An antibody against an HscB homolog, mutation by mutation

A tyrosine, set in a helix with an arginine for its neighbor, was the landmark of the site on this target, the co-chaperone protein HscB homolog from a Myxococcales bacterium. The binder was an antibody Fv. All structures and binding effects described here were inferred by computation, and none was observed experimentally.

Target sequence: MNCWECGAPVAAMFCEGCEAIQPPDPRLDHFARLGVEHRFEQDPDALAAAHRTLQRKVHPDRFASAGDRPRRFSMAQATALNDAIRVLRDPLRRAEYMLHLRGRDVGAEGEGRVQLSPAFLMEIIELREAVDELNGPDAHTERGRMAREVAARFEGMLAELGRRLDAGDDDLDAMAQLAAQLRYLRRVIDELQVDDGPGDWT

Starting design: VH: QVQLVQSGAEVKKPGASVKVSCKASGYTFTKHDITWVRQAPGQGLEWMGWINPKDGDTNYAQRLQGRVTMTTDTSTSTAYMELRSLRSDDTAVYYCARAVSYGGLPGFWYFDPWGQGTLVTVSS VL: DIQMTQSPSSLSASVGDRVTITCRASQSVYKLLNWYQQKPGKAPKLLISAAKSLASGVPSRFSGSGSGTDFTLTISSLQPDDFATYYCQQSFLQTVTFGQGTKLEIK

Modelled complex:
């Protein structure tokens, strides 16, 4: 890309020749935009620090007295950095984004929703029904047990998806299935923690 | 009292789009998915899809994939269903319904209550 | 795709009769089958959830049974208010399927 002010080649937020702030490069993914490695394993503090450092350089307040283009580009750069950290700080969103970059979408957009496997759904129903068959005197206790079991499964599956992504595994369909299952489990955990009574579940 | 109130009847030409609204009241809108079901004259119930108001996640019936978009506005507790590229066989009553989870398991639903229905007529 | 087949497609019965409507799923849906009543010009109304749990306000003459693939809705003593179309519904696999409906006419 070339600097909008002086025409010199530019590959950064600022031109090295004339120091003019540039528009966000649409070819950069979120990892490249934050200057972090393209991988699932990330240090949350390092991600936050990278975002803060870059955000300080482009903050619109620094361009309040500049012309129209520098102010617009400052806003656009700040927005792009915020979008990047919003995706990358959540490990599940990060994993889904890595699959997206490899051409495999998990959500409803594009080729349609990844369908959960019948075997996975049967396991979840059986877990729920096994908990129901315990004739315990306290339904909150049984919901709490289920919530902890689902959360442990979520963490194990997320770690496995992360390992496969970082190993360069090419079975995109299997990884997309894991990501879809993780989205479902997050909803289950959230619904089990939303409670109708005084805090016994949370 | 839990209630779903839908927008009024519409008449459309083939190739147009329609957007039906469904305003929810009497419960926390983000705690339950909204499903859309249609019924052609003299026919049975056809599921169209569901939307999770909390995060915007959707699942559409395969026959409608690419023609339907479901959205919500949580500030007004309103769900929307938009159907594009209308054909005469899209003439139906369109219902929204609150999806209630079996045992806290999203995706295993019964539907209660239903909206009153919105007639969409597609004719030349 | 789970297919839901209702029997019969229609029937006529007299007030006081015992009426039975069946629903068969193409694969197991465990107990996750629901029944709805729909009167002409009205939205469907939930009758029974999870095979046998009566919805609030539903008369006790309605009952449901079954699990797996075979399910039954029973009206023990038919009343004039019960003429309607009845649908079964499942949501296993995160998709939703209705049976084709059973129209109940009262003689």
């Amino acid at each position: 890309m070339n600097c909008w002010e002086c025409g010199a080649p530019v590959a950064a937020m600022f031109c090295e020749g004339c120091e003019a702030i540039q528009p966000p490069d649409p070819r950069l993914d979120h990892f490249a935009r934050l200057g972090v490695e393209h991988r699932f394993e990330q240090d949350p503090d390092a991600l936050a620090a990278a975002h803060r450092t870059l955000q300080r350089k482009v903050h619109p307040d620094r361009f309040a007295s500049a012309g129209d283009r520098p102010r617009r580009f400052s806003m656009a750069q700040a927005t792009a950095l915020n979008d990047a950290i919003r995706v990358l700080r959540d490990p599940l969103r990060r994993a889904e984004y890595m699959l997206h970059l490899r051409g495999r979408d998990v959500g409803a957009e594009g080729e349609g929703r990844v369908q959960l496997s019948p075997a996975f759904l049967m396991e979840i129903i059986e877990l729920r029904e096994a908990v129901d068959e315990l004739n315990g005197p306290d339904a909150h206790t049984e919901r709490g047990r289920m919530a902890r079991e689902v959360a442990a499964r979520f963490e194990g599956m997320l770690a496995e998806l992360g390992r496969r992504l970082d190993a360069g595994d090419d079975d995109l369909d299997a990884m997309a299935q894991l990501a879809a299952q993780l989205r479902y489990l997050r909803r289950v955990i959230d619904e089990l923690q939303v409670d109708d009574g005084p805090g016994d579940w949370t | 009292q839990v209630q779903l109130v839908q927008s009024g009847a519409e008449v459309k030409k083939p190739g147009a789009s329609v957007k039906v609204s469904c305003k929810a009241s009497g419960y926390t809108f983000t705690k339950h998915d909204i499903t859309w079901v249609r019924q052609a004259p003299g026919q049975g119930l056809e599921w169209m899809g569901w939307i999770n108001p909390k995060d915007g996640d959707t699942n559409y019936a395969q026959r409608l994939q690419g023609r339907v978009t479901m959205t919500t506005d949580t500030s007004t507790s309103t769900a929307y269903m938009e159907l594009r590229s209308l054909r005469s066989d899209d003439t139906a009553v369109y219902y929204c319904a609150r999806a209630v989870s079996y045992g806290g398991l999203p995706g295993f639903w019964y539907f209660d209550p239903w909206g009153q229905g919105t007639l969409v007529t597609v004719s030349s | 795709d789970i297919q839901m087949t209702q029997s019969p497609s229609s029937l006529s019965a007299s007030v006081g009769d015992r009426v039975t409507i069946t629903c068969r799923a193409s694969q197991s849906v465990y107990k996750l089958l629901n029944w709805y009543q729909q009167k002409p010009g009205k939205a469907p109304k939930l009758l029974i959830s999870a095979a046998k749990s009566l919805a609030s306000g539903v008369p006790s003459r309605f009952s449901g049974s079954g699990s797996g693939t075979d399910f039954t809705l029973t009206i023990s003593s038919l009343q004039p208010d019960d003429f309607a179309t009845y649908y079964c519904q499942q949501s296993f696999l995160q998709t939703v399927t209705f049976g084709q409906g059973t129209k109940l006419e009262i003689k």

The prefixes H: and L: mark the antibody's heavy and light chains, each numbered sequentially, and unprefixed residues belong to the target.

That tyrosine, Tyr184, met the backbone of the third heavy loop, CDR-H3. The light chain covered a greasy helical face bearing Leu121, Met122 and Ile125, while heavy-chain aspartates paired with Arg113, Arg183 and Arg187. Each round modified the working design, the best so far, and was judged against it.

Round one put asparagine in place of H:Gly103, whose backbone hydrogen-bonded to Arg128, and valine in place of L:Leu32, which rested on Ile125. Predicted binding was less tight. The asparagine kept the backbone bond and added a bond to Asp132, but the shorter valine fell away from Ile125, a loss that may have outweighed the gain.

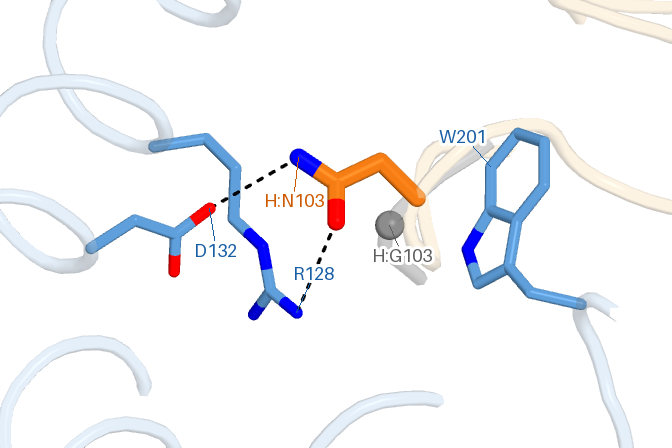
Asparagine in place of H:Gly103 near Arg128 and Asp132, with the old residue gray, the new one orange and target residues blue. These views use one predicted model apiece and draw its polar contacts as dashes; the text follows the consensus of the predictions, so the two can differ.

Round two tried asparagine in place of H:Gly104, which only grazed Val188 and Glu191. Predicted affinity decreased sharply, and no reliable pose emerged. The glycine's faint contacts did not explain so large an effect.

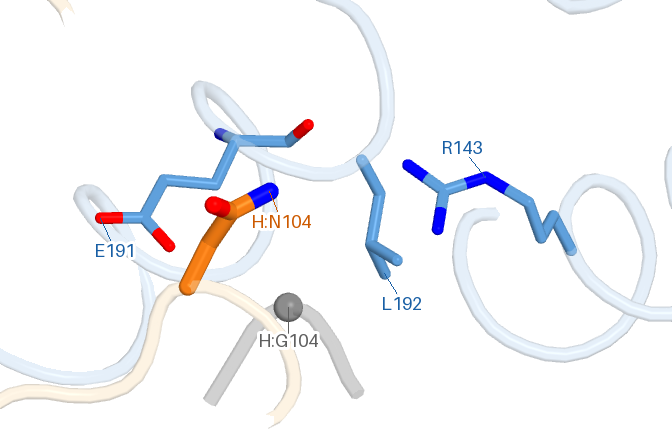
Asparagine in place of H:Gly104, laid onto the earlier pose near Glu191 and Leu192.

Next came isoleucine in place of H:Leu105, nestled among Ile124, Arg128 and Val188, with glycine in place of L:Thr95, which brushed Gln115. The pair was computed to be strongly affinity-reducing and could not be placed with confidence. Branching nearer the backbone may have spoiled the leucine's fit, or glycine may have loosened CDR-L3.

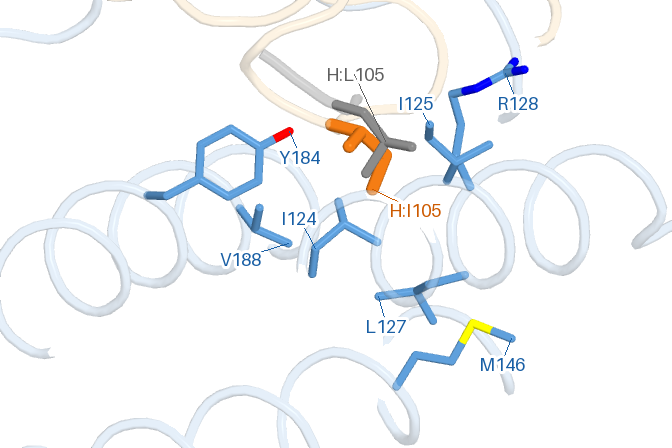
Isoleucine in place of H:Leu105 among Ile124, Arg128 and Val188.

Round four introduced threonine in place of H:Ser101, hydrogen-bonded to Glu191, and proline in place of L:Leu93, which lay against Pro118 and Leu121. According to the prediction, this variant bound worse. The proline met Leu116 and Leu121, but the bond to Glu191 disappeared and H:Trp50 stopped packing against Arg113; either loss could have contributed.

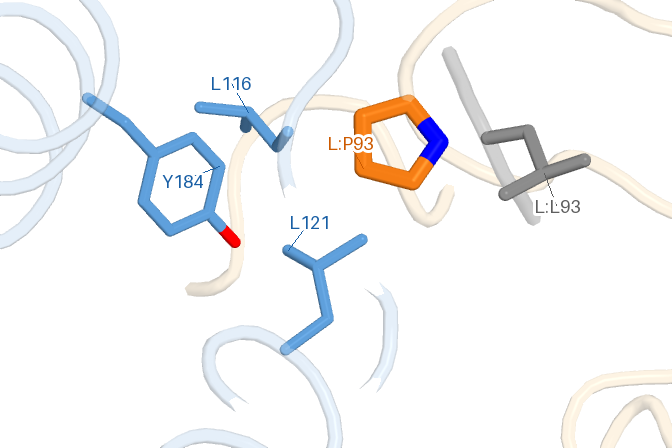
Proline in place of L:Leu93 beside Leu116 and Leu121, with the old binder laid onto the new pose.

Round five placed tyrosines at both H:Asp33, the salt-bridge partner of Arg187, and H:Gly103, the backbone partner of Arg128. Modelled binding suffered badly, with no trustworthy pose. Removing the arginine's countercharge was a plausible cause, though either ring might have crowded the interface.

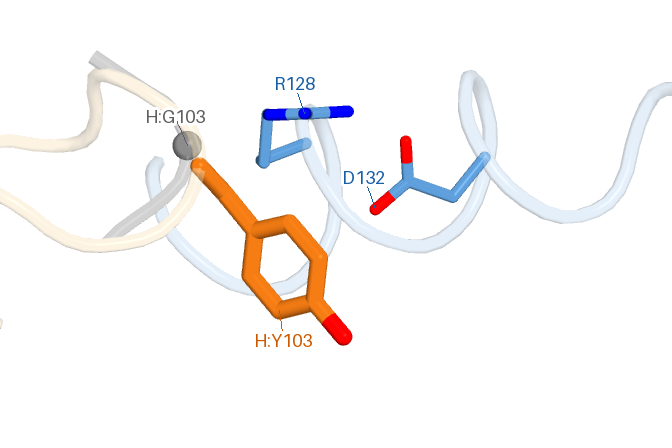
Tyrosine in place of H:Gly103, laid onto the earlier pose near Arg128 and Asp132.

Round six tested tyrosine in place of H:Asn52, a CDR-H2 residue leaning on Arg187. The complex was expected to form more readily, and this became the working design. The ring also lay against Arg187, probably offering the arginine a broader surface. Elsewhere, H:Leu105 reached Ile125, L:Phe92 reached Pro118 and L:Tyr30 hydrogen-bonded to Glu129, suggesting a snugger fit overall.

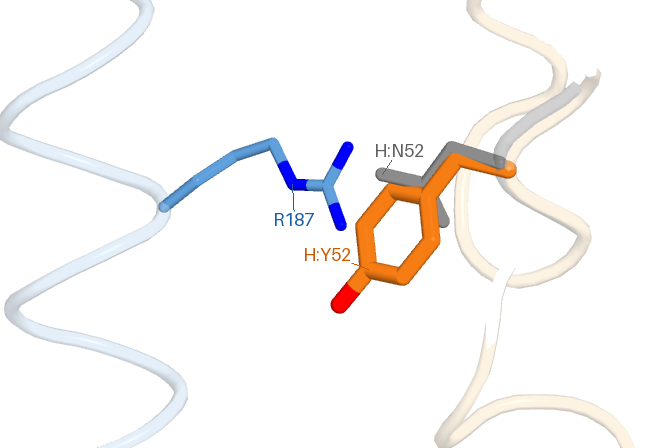
Tyrosine in place of H:Asn52 beside Arg187.

Round seven combined lysine in place of H:Gly104, now skimming Glu191 and Trp201, with threonine in place of L:Val96, which had no lasting target contact. The antibody was predicted to bind more tightly, and both mutations were carried forward. The lysine lay along Asp200 and Trp201 and hydrogen-bonded to the Asp200 backbone. Its length and charge perhaps suited this acidic tail as asparagine had not. The threonine stayed off the target, but an indirect role remained possible, since neighboring L:Thr95 and H:Asn59 both engaged Gln115.

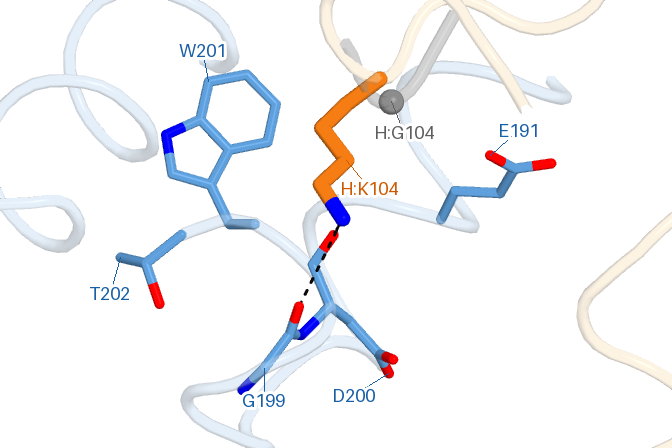
Lysine in place of H:Gly104 near Asp200 and Trp201.

Round eight brought glutamate in place of H:Tyr102, hydrogen-bonded to Glu129, and leucine in place of H:Gly103, still bonded to Arg128. Predicted affinity was roughly maintained, so the working design stood. Both bonds vanished and L:Leu32 left Ile125, but the new leucine and H:Leu105 settled on Ile125, and H:Lys104 paired with Glu142. Gains and losses apparently cancelled.

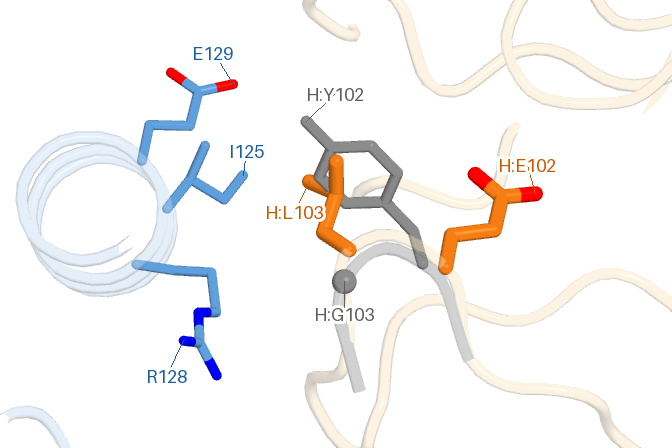
Glutamate in place of H:Tyr102 and leucine in place of H:Gly103 near Ile125, Arg128 and Glu129.

Round nine used glutamate in place of L:Gln94, which sat against Leu116. The computation classed it as strongly affinity-reducing, although the glutamate kept that contact and formed a salt bridge with Arg113. CDR-H3 shifted, losing the bond from H:Gly103 to Arg128 and the contact of H:Leu105 with Ile124. The new charge may have drawn the antibody into a poorer position.

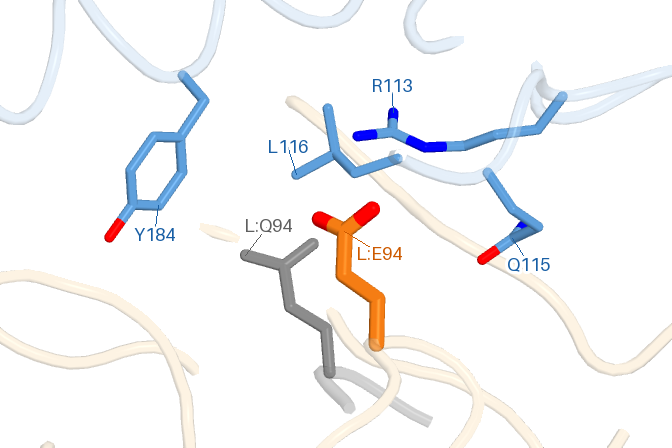
Glutamate in place of L:Gln94 near Arg113 and Leu116.

Round ten paired glutamate in place of H:Asp57, salt-bridged to Arg113, with tryptophan in place of H:Leu105, lodged against Ile124 and Arg128. The variant was predicted to bind far worse and had no dependable pose. The indole may have been too bulky, or the longer acid misaligned with its arginine.

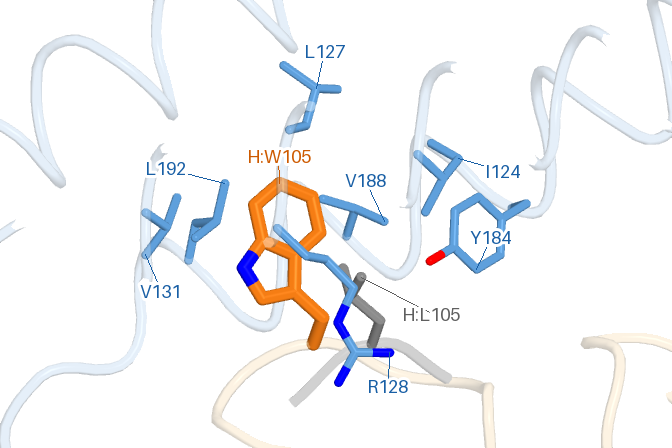
Tryptophan in place of H:Leu105 among Ile124, Arg128 and Val188.

Round eleven put glutamate in place of H:Asn59, which touched Arg113 and hydrogen-bonded to Gln115. Computed binding suffered severely, leaving the pose uncertain. Despite the nearby arginine, this position seemed to prefer a short, neutral amide, perhaps because H:Asp57 already supplied the countercharge.

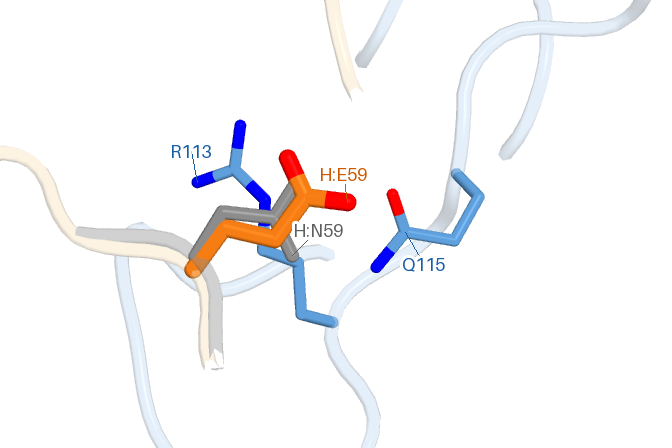
Glutamate in place of H:Asn59, laid onto the earlier pose near Arg113 and Gln115.

Round twelve tried arginine in place of H:Tyr52, which covered Arg187 and by now hydrogen-bonded to Glu191, and tyrosine in place of H:Pro106, which bonded to Tyr184 through its backbone and fitted against Tyr184, Arg187 and Val188. The complex was expected to form far less readily, and no convincing pose appeared. Repulsion from Arg187 and loss of the compact proline were both plausible causes.

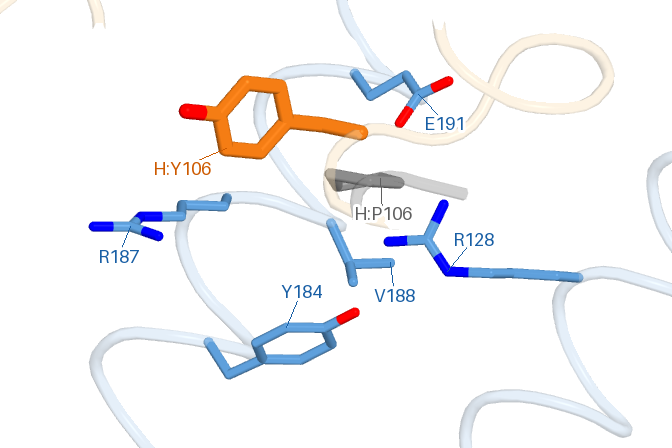
Tyrosine in place of H:Pro106 among Tyr184, Arg187 and Val188.

Round thirteen introduced serine in place of H:Gly103, with its bond to Arg128, and glutamate in place of L:Leu93, now only brushing Pro118 and Leu121. Predicted binding was far less tight. The serine touched Arg128 without the backbone bond, and the glutamate merely grazed Gln115. H:Leu105 left Ile124 for Leu127 and Leu192, L:Phe92 left Pro118, and H:Asn59 lost its bond to Gln115. A charge beside the greasy face may have displaced the antibody.

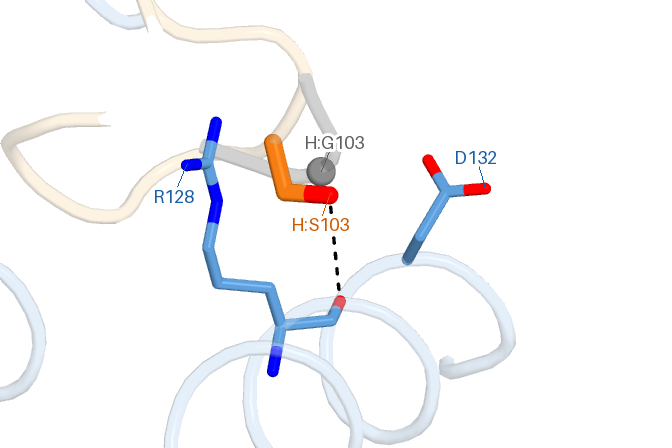
Serine in place of H:Gly103 near Arg128 and Asp132.

Round fourteen combined isoleucine in place of H:Pro106, against Tyr184, Arg187 and Val188, with tyrosine in place of H:Phe108, against Leu121 and Ile125. Modelled affinity decreased steeply, without a credible pose. The loop may have needed proline's rigidity, or the added hydroxyl may have been unwelcome on a nonpolar surface.

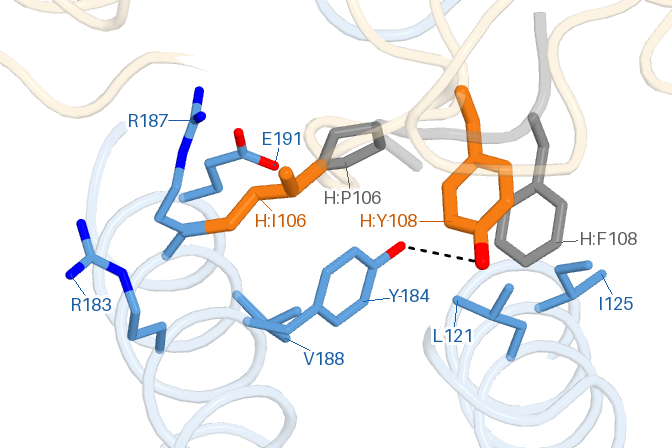
Isoleucine in place of H:Pro106 and tyrosine in place of H:Phe108 near Tyr184, Val188, Leu121 and Ile125.

Round fifteen put tyrosine in place of H:Trp50, lightly touching Arg113 and Arg187, and arginine in place of L:Leu93, lightly touching Pro118 and Leu121. The pair was predicted to be strongly affinity-reducing, and its pose was unresolved. Such slight contacts explained little, though the tryptophan may have supported neighboring loops.

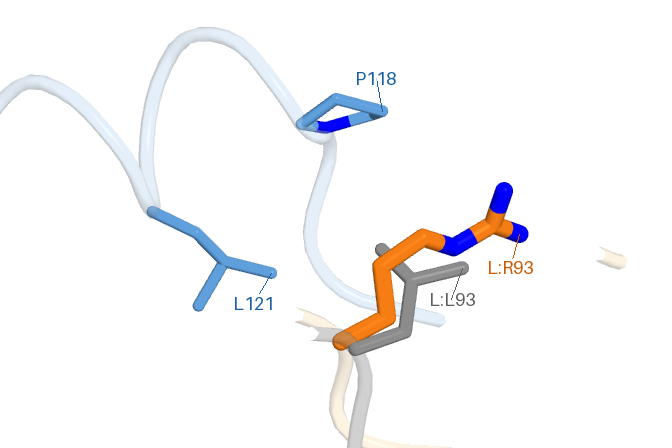
Arginine in place of L:Leu93, laid onto the earlier pose near Pro118 and Leu121.

The best design overall came from round seven and carried H:Tyr52, H:Lys104 and L:Thr96. It was predicted to bind far better than the starting antibody, with a confidently modelled interface.

Final design: VH: QVQLVQSGAEVKKPGASVKVSCKASGYTFTKHDITWVRQAPGQGLEWMGWIYPKDGDTNYAQRLQGRVTMTTDTSTSTAYMELRSLRSDDTAVYYCARAVSYGKLPGFWYFDPWGQGTLVTVSS VL: DIQMTQSPSSLSASVGDRVTITCRASQSVYKLLNWYQQKPGKAPKLLISAAKSLASGVPSRFSGSGSGTDFTLTISSLQPDDFATYYCQQSFLQTTTFGQGTKLEIK

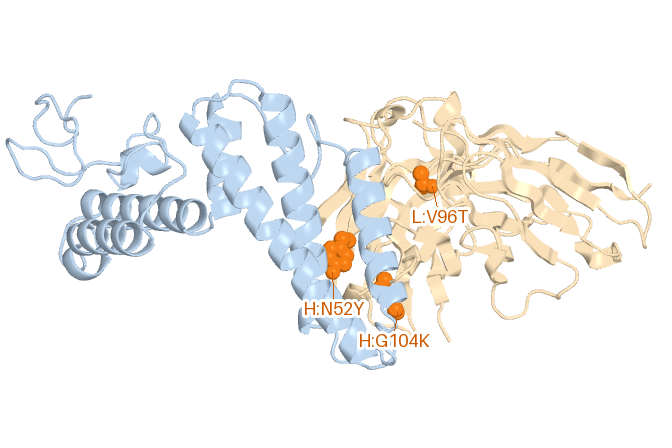
The final complex, with the target pale blue, the antibody pale orange and side chains differing from the start as orange spheres.

The predictions favored nonpolar cover for the target's helices: H:Phe108 and L:Phe92 over Leu121 and Ile125, L:Tyr30 over Met122, H:Leu105 against Ile124 and Arg128, and H:Pro106 against Tyr184 and Val188. Around this core they favored aspartates at H:33 and H:57 for Arg187 and Arg113, and a tyrosine at H:52 spanning Arg187 and Glu191. The best design also set lysines at H:31 and H:104 against the tail at Asp200.

They argued against extra acids near Arg113, at H:59 or L:94, even where a salt bridge formed, and against asparagine at H:104. Replacing H:Leu105 or H:Pro106, or putting a charge at L:93, also looked best avoided, although each of those changes was only ever tested alongside another mutation.